# Nanobody design review: a bacterial MoaD/ThiS family protein

The target was a bacterial MoaD/ThiS family protein, with the sequence: MVEIEVLIFGAAAMNTKADRVTVAVGVRATVRDVLVALREQHPGLRFALPNPDTGRLAVNQAFARGDHEVKAGDEVALITLLGGG

The starting nanobody (both chains are numbered sequentially, with no antibody scheme): EVQLVESGGGLVQAGGSLRLFCAASGFTLNFIFSAWLRQAPGKRREWVALIFGPGITEYADSVKDRFTISRDNAKNTVSLQMNSLKPEDTAIYFCARRGRYGPALWGQGTQVTVSS

Backbone model:
Amino acid sequence: MVEIEVLIFGAAAMNTKADRVTVAVGVRATVRDVLVALREQHPGLRFALPNPDTGRLAVNQAFARGDHEVKAGDEVALITLLGGG
Amino acid sequence: EVQLVESGGGLVQAGGSLRLFCAASGFTLNFIFSAWLRQAPGKRREWVALIFGPGITEYADSVKDRFTISRDNAKNTVSLQMNSLKPEDTAIYFCARRGRYGPALWGQGTQVTVSS
């Protein structure tokens, strides 16, 4: 298991009162794995992330597809909140 | 301490346009995230538009294709172009901006009133 720091922006940051959280994921975890882990390991995010497919992650300041592998040292940011789903 | 100040609000007829501006007082901070929110009378504050990083934007469905968020890094401002305004867009509009870490800074708001 590896730990990934996820920067939190928008409504999720207001509700959790945190600018970041840490999630534990397997090696070679994808963006979707991180979104699932965020929801499972930080229940306070579930209102802003009602399922992992509604979340948008930026990896190194670019939106990444669900199958994109997250590597050590990547800057990962959750930028969801507008209910545009 | 740095403050955000919104401007550009006012009274406009339905179908009209306004452009809101948000400026930081004091010296420049490295804002990576900026957003506009609004609060109508008797309602909860809602997110309207955001801009992140090099220029990723998102919009609430109710304003998509009518509102455009823009950022001017040289002037350290963020703006909201509001077109095709509707009476339901009437609200106090707030700017929020944040660096990579730490809490967001907020403005005091600017009133937008759209008459039918």

All structures and outcomes here were computed, and none was confirmed by experiment.

## 1. Y101W

Binder Y101, in CDR3, rested against target L7 and R20. The predicted effect of Y101W on binding was unfavorable, and the starting design remained the current lead. Tryptophan kept both partners, but binder P54 lost target Q61 and binder R100 lost target L7. Despite new packing elsewhere, the larger ring may have unsettled the interface, which now placed binder R98 near the like charge of target R20.

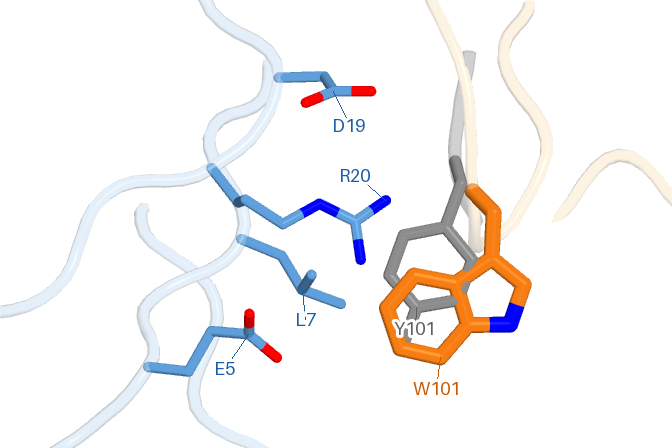
Y101W beside target E5, L7, D19 and R20, with the old side chain gray, the new one orange and target residues blue. Throughout, dashed lines are the polar contacts of just the one model drawn; the discussion ignores those that don't recur across predictions.

## 2. F33N

Binder F33, in CDR1, lay against target F9 and G10. The F33N variant was predicted to bind far worse than the current lead. It could not be placed reliably on the target, probably because a small polar amide cannot cover this nonpolar patch as a phenyl ring does.

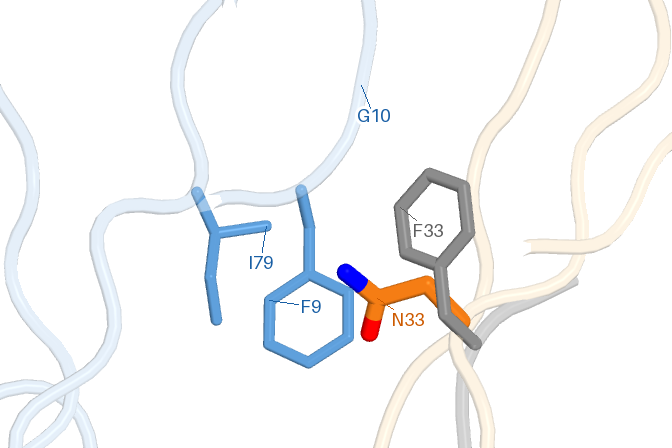
F33N laid onto the earlier design's pose, with target F9, G10 and I79.

## 3. F52D

Binder F52, in CDR2, sat among target F9, Q61 and I79. The nanobody carrying F52D fell far short of the current lead in modelled binding. No dependable complex emerged. The edit removed a large hydrophobic contact and probably added the cost of burying a charge.

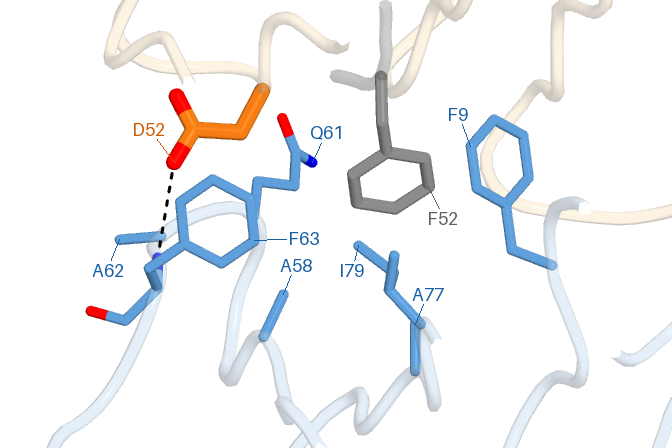
F52D with nearby target residues including F9, Q61 and I79.

## 4. G102K

The backbone of binder G102, in CDR3, hydrogen-bonded to target D19. The computed effect of G102K on binding was unfavorable. The variant's pose was uncertain. Although lysine might seem a natural partner for aspartate, the loop may need glycine's flexibility to present its backbone.

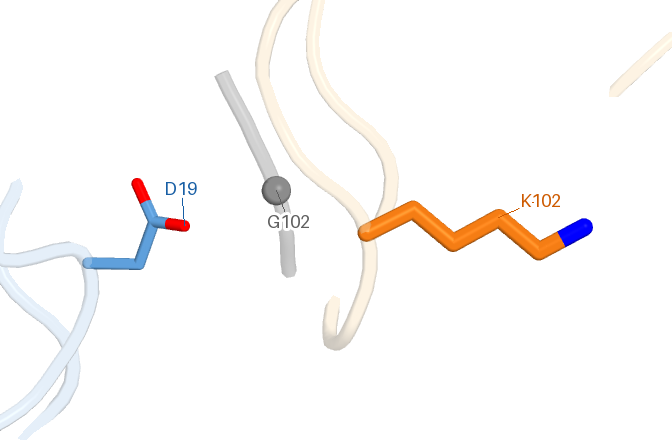
G102K beside target D19.

## 5. R100Y

Binder R100, in CDR3, formed a salt bridge with target E75 and leaned on target L7. The R100Y variant was predicted to be a much poorer binder than the current lead. Its placement was unreliable. Tyrosine offers packing surface but no positive charge, so losing the salt bridge was the likely cause.

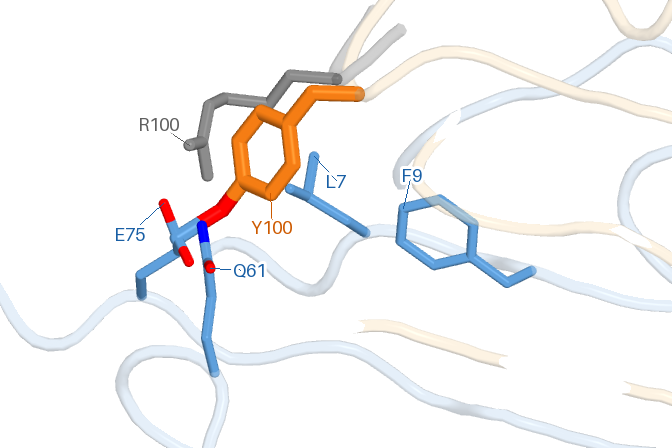
R100Y with target L7, F9, Q61 and E75.

## 6. N30G

Binder N30, in CDR1, had no consistent partner on the target. With N30G, the nanobody trailed the current lead by a wide margin in predicted binding. The model found no convincing pose, which the contacts did not explain. Glycine may have loosened the loop that presents binder I32 and F33 to target F9.

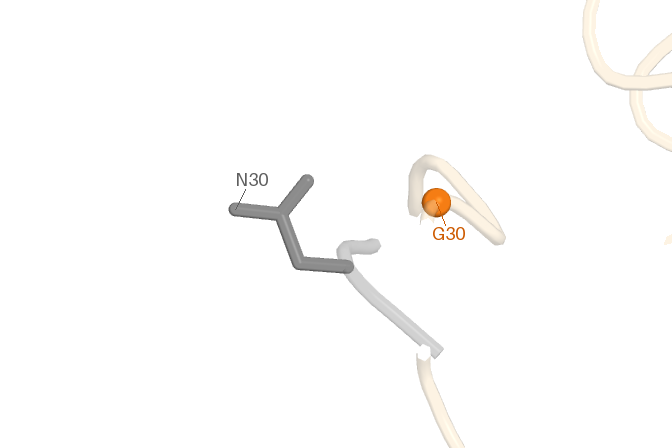
N30G laid onto the earlier design's pose, with no target residue close enough to draw.

## 7. F52S

This trial put serine in place of binder F52, the ring contacting target F9, Q61 and I79. The predicted effect on binding was strongly unfavorable. As with aspartate, no trustworthy complex formed. Since serine is uncharged, the two results together suggested that losing the large hydrophobic ring was damaging in itself.

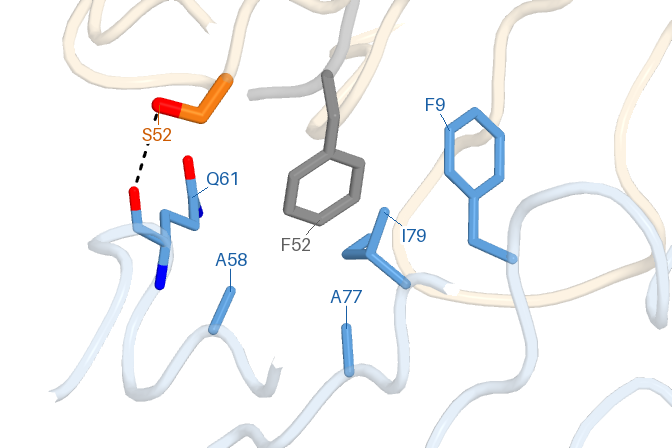
F52S with target F9, A58, Q61, A77 and I79.

## 8. Y101F

Y101F removed only the hydroxyl from the binder tyrosine lying against target L7 and R20. The variant was predicted to bind less well than the current lead. Phenylalanine stayed on R20 but lost L7. Neither it nor tryptophan matched tyrosine, suggesting that the site favored that particular combination of ring size and polar tip.

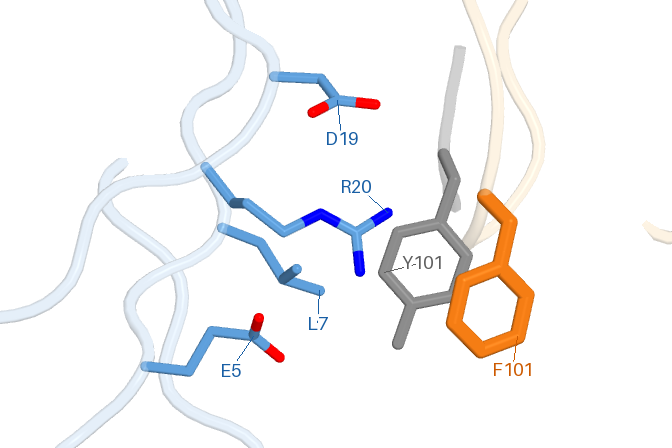
Y101F with target E5, L7, D19 and R20.

## 9. G53T

Binder G53, in CDR2, only grazed target Q61. The nanobody carrying G53T roughly matched the current lead in computed binding, and the edit was not kept. Threonine settled against Q61 while neighboring binder P54 lost its hold on it, so the gain and loss probably cancelled.

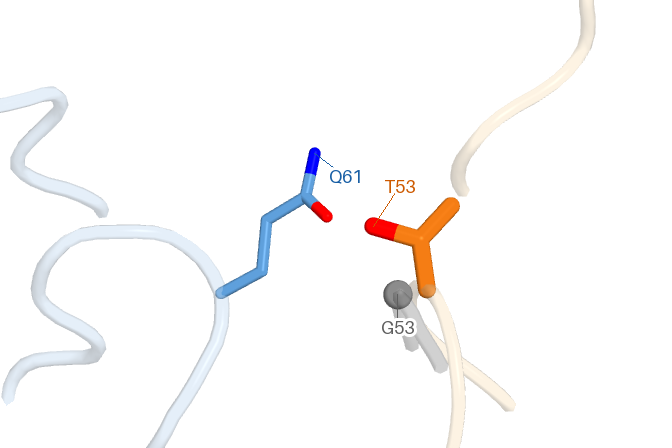
G53T beside target Q61.

## 10. L50D

Binder L50, in CDR2, nestled against target I79 and L81. The modelled effect of L50D on binding was strongly unfavorable. The complex could no longer be predicted with confidence. A carboxylate among these aliphatic side chains would probably shed water without finding a polar partner.

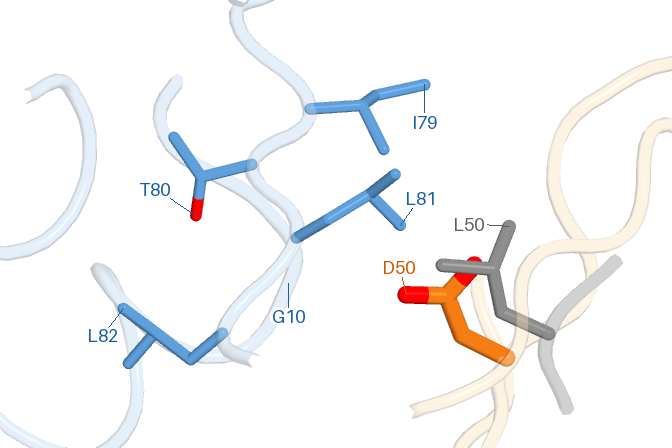
L50D with nearby target residues including I79 and L81.

## 11. T57I

Binder T57, in CDR2, made no lasting contact with the target. The T57I variant was predicted to be a better binder and became the current lead. Isoleucine made no lasting contact either, but binder I32 now reached target Q61 and binder F52 reached target A58. The benefit seemed indirect, perhaps from a more hydrophobic β-branched residue steadying the strand beside the interface.

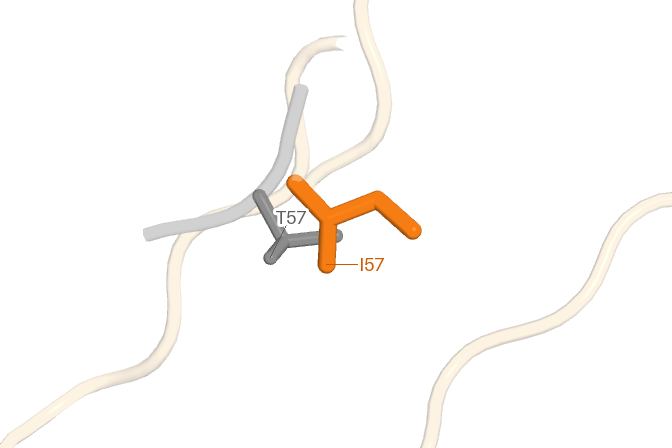
T57I, with no target residue close enough to draw.

## 12. R98V

Binder R98, in CDR3, hydrogen-bonded to the backbone of target I8 and D19 and lay against target F9 and D19. With R98V, predicted binding dropped far below that of the current lead. No reliable pose remained. Valine has neither arginine's reach nor its side-chain hydrogen-bond donors, so it likely left CDR3 without an anchor.

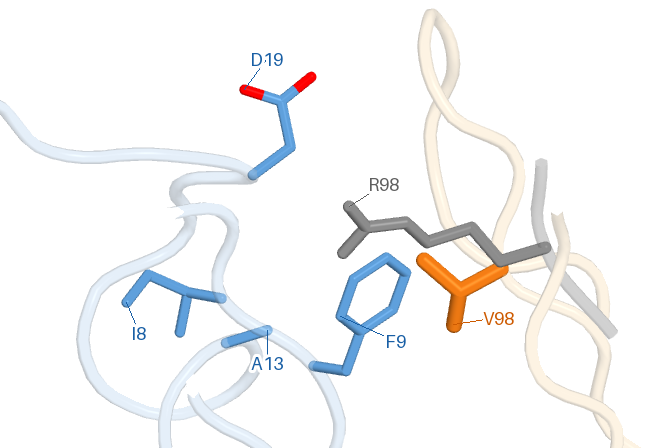
R98V laid onto the earlier design's pose, with target I8, F9, A13 and D19.

## 13. E58Y

Binder E58, in CDR2, formed a salt bridge with target R56. The computed effect of E58Y on binding was unfavorable. Tyrosine hydrogen-bonded to target R56 and contacted target F63 and L81, while binder L50 lost L81. The added packing apparently did not repay the loss of the charge pair and the leucine contact.

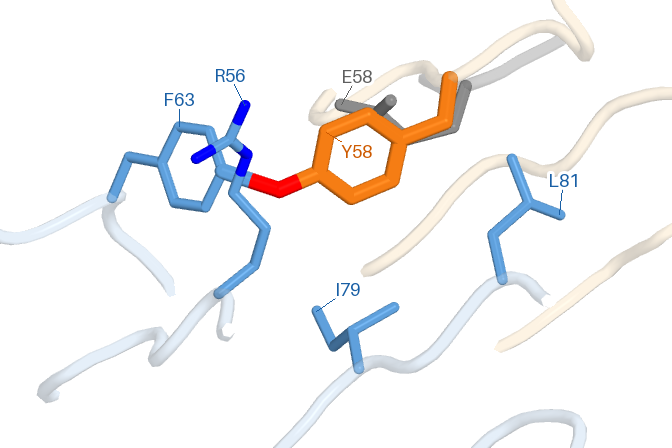
E58Y with target R56, F63, I79 and L81.

## 14. G53Y

This trial placed tyrosine at binder G53, which had just brushed target Q61. The variant was predicted to bind far worse than the current lead. The ring lay against Q61 and binder L37 picked up target M14, but binder I32 lost Q61 and framework W47 lost target G10 and A11. Since threonine had been tolerated, tyrosine's bulk probably shifted the nanobody on the target.

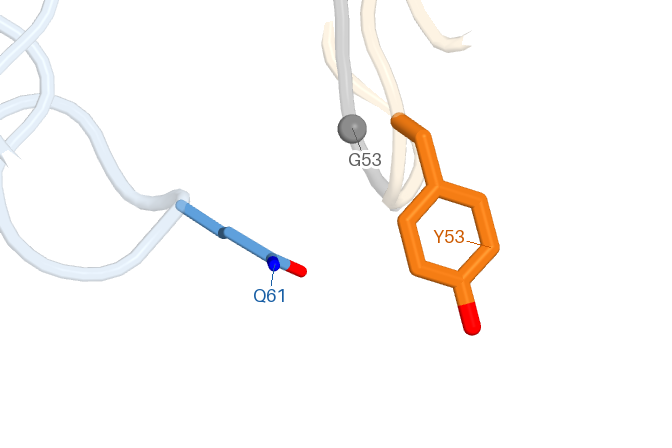
G53Y beside target Q61.

## 15. G99L

Binder G99, in CDR3, made only glancing contact with target F9. The nanobody carrying G99L outperformed the current lead in predicted binding and replaced it, with T57I retained. Leucine also only skimmed F9, so contacts did not explain the gain. It may have stiffened the loop between the binder's R98 and R100.

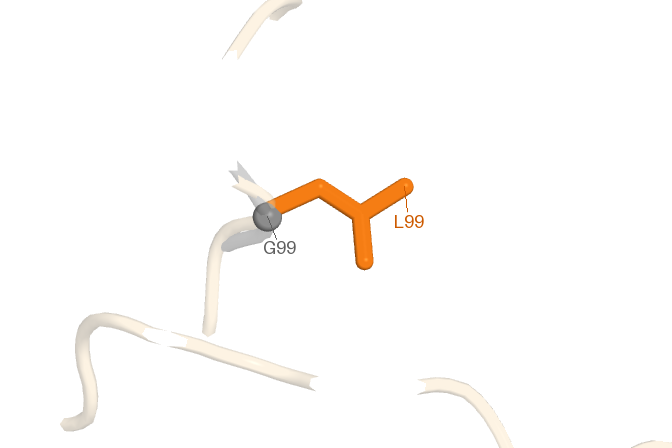
G99L, with no target residue close enough to draw.

## 16. G55R

Binder G55, in CDR2, had no regular contact with the target. The predicted effect of G55R on binding was favorable, and it joined T57I and G99L in the current lead. Arginine lightly brushed target N60, Q61 and A62. Its long polar side chain may have suited this loop, though such faint contacts left the reason uncertain.

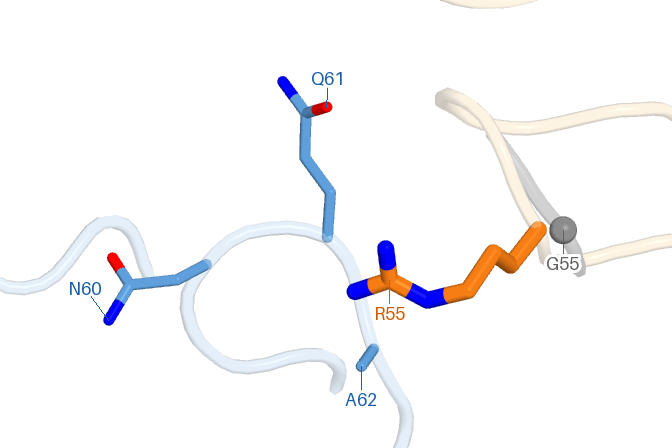
G55R with target N60, Q61 and A62.

## The final design and what the target favored

The best design carried G55R, T57I and G99L: EVQLVESGGGLVQAGGSLRLFCAASGFTLNFIFSAWLRQAPGKRREWVALIFGPRIIEYADSVKDRFTISRDNAKNTVSLQMNSLKPEDTAIYFCARRLRYGPALWGQGTQVTVSS

Its modelled interface was confident, and it was predicted to bind far better than the starting nanobody.

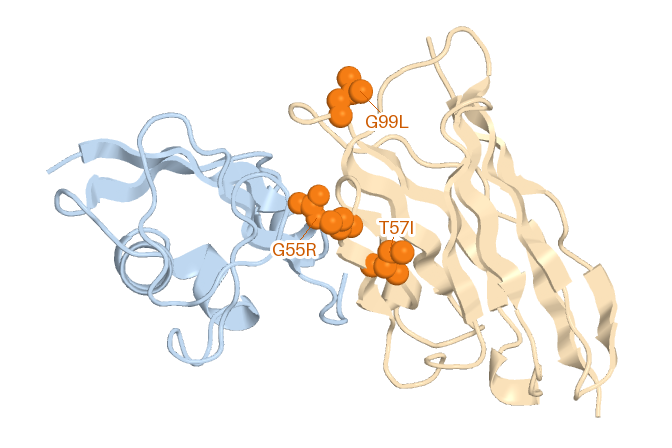
The whole final complex, with the target pale blue, the binder pale orange and side chains that differ from the start as orange spheres.

The predictions favored hydrophobic cover for the target's F9, G10, I79 and L81, supplied by aromatic rings at binder F33 and F52 and an aliphatic side chain at L50. Binder I32, W47, P54, I56 and W106 added packing but were never edited.

Around that core, they favored specific polar partners: binder R98 for the backbone of target I8 and D19, binder R100 for target E75, and binder E58 for target R56. Glycine was preferred at binder 102, beside target D19, and tyrosine at binder 101, where it also hydrogen-bonded to target E5 in the final model.

The predictions argued against small polar or charged residues in the core, trading salt bridges for aromatic packing, a bulky ring at binder 53 and glycine at binder 30. They favored keeping the established contacts and editing nearby positions that made little or none, with arginine at binder 55, isoleucine at 57 and leucine at 99.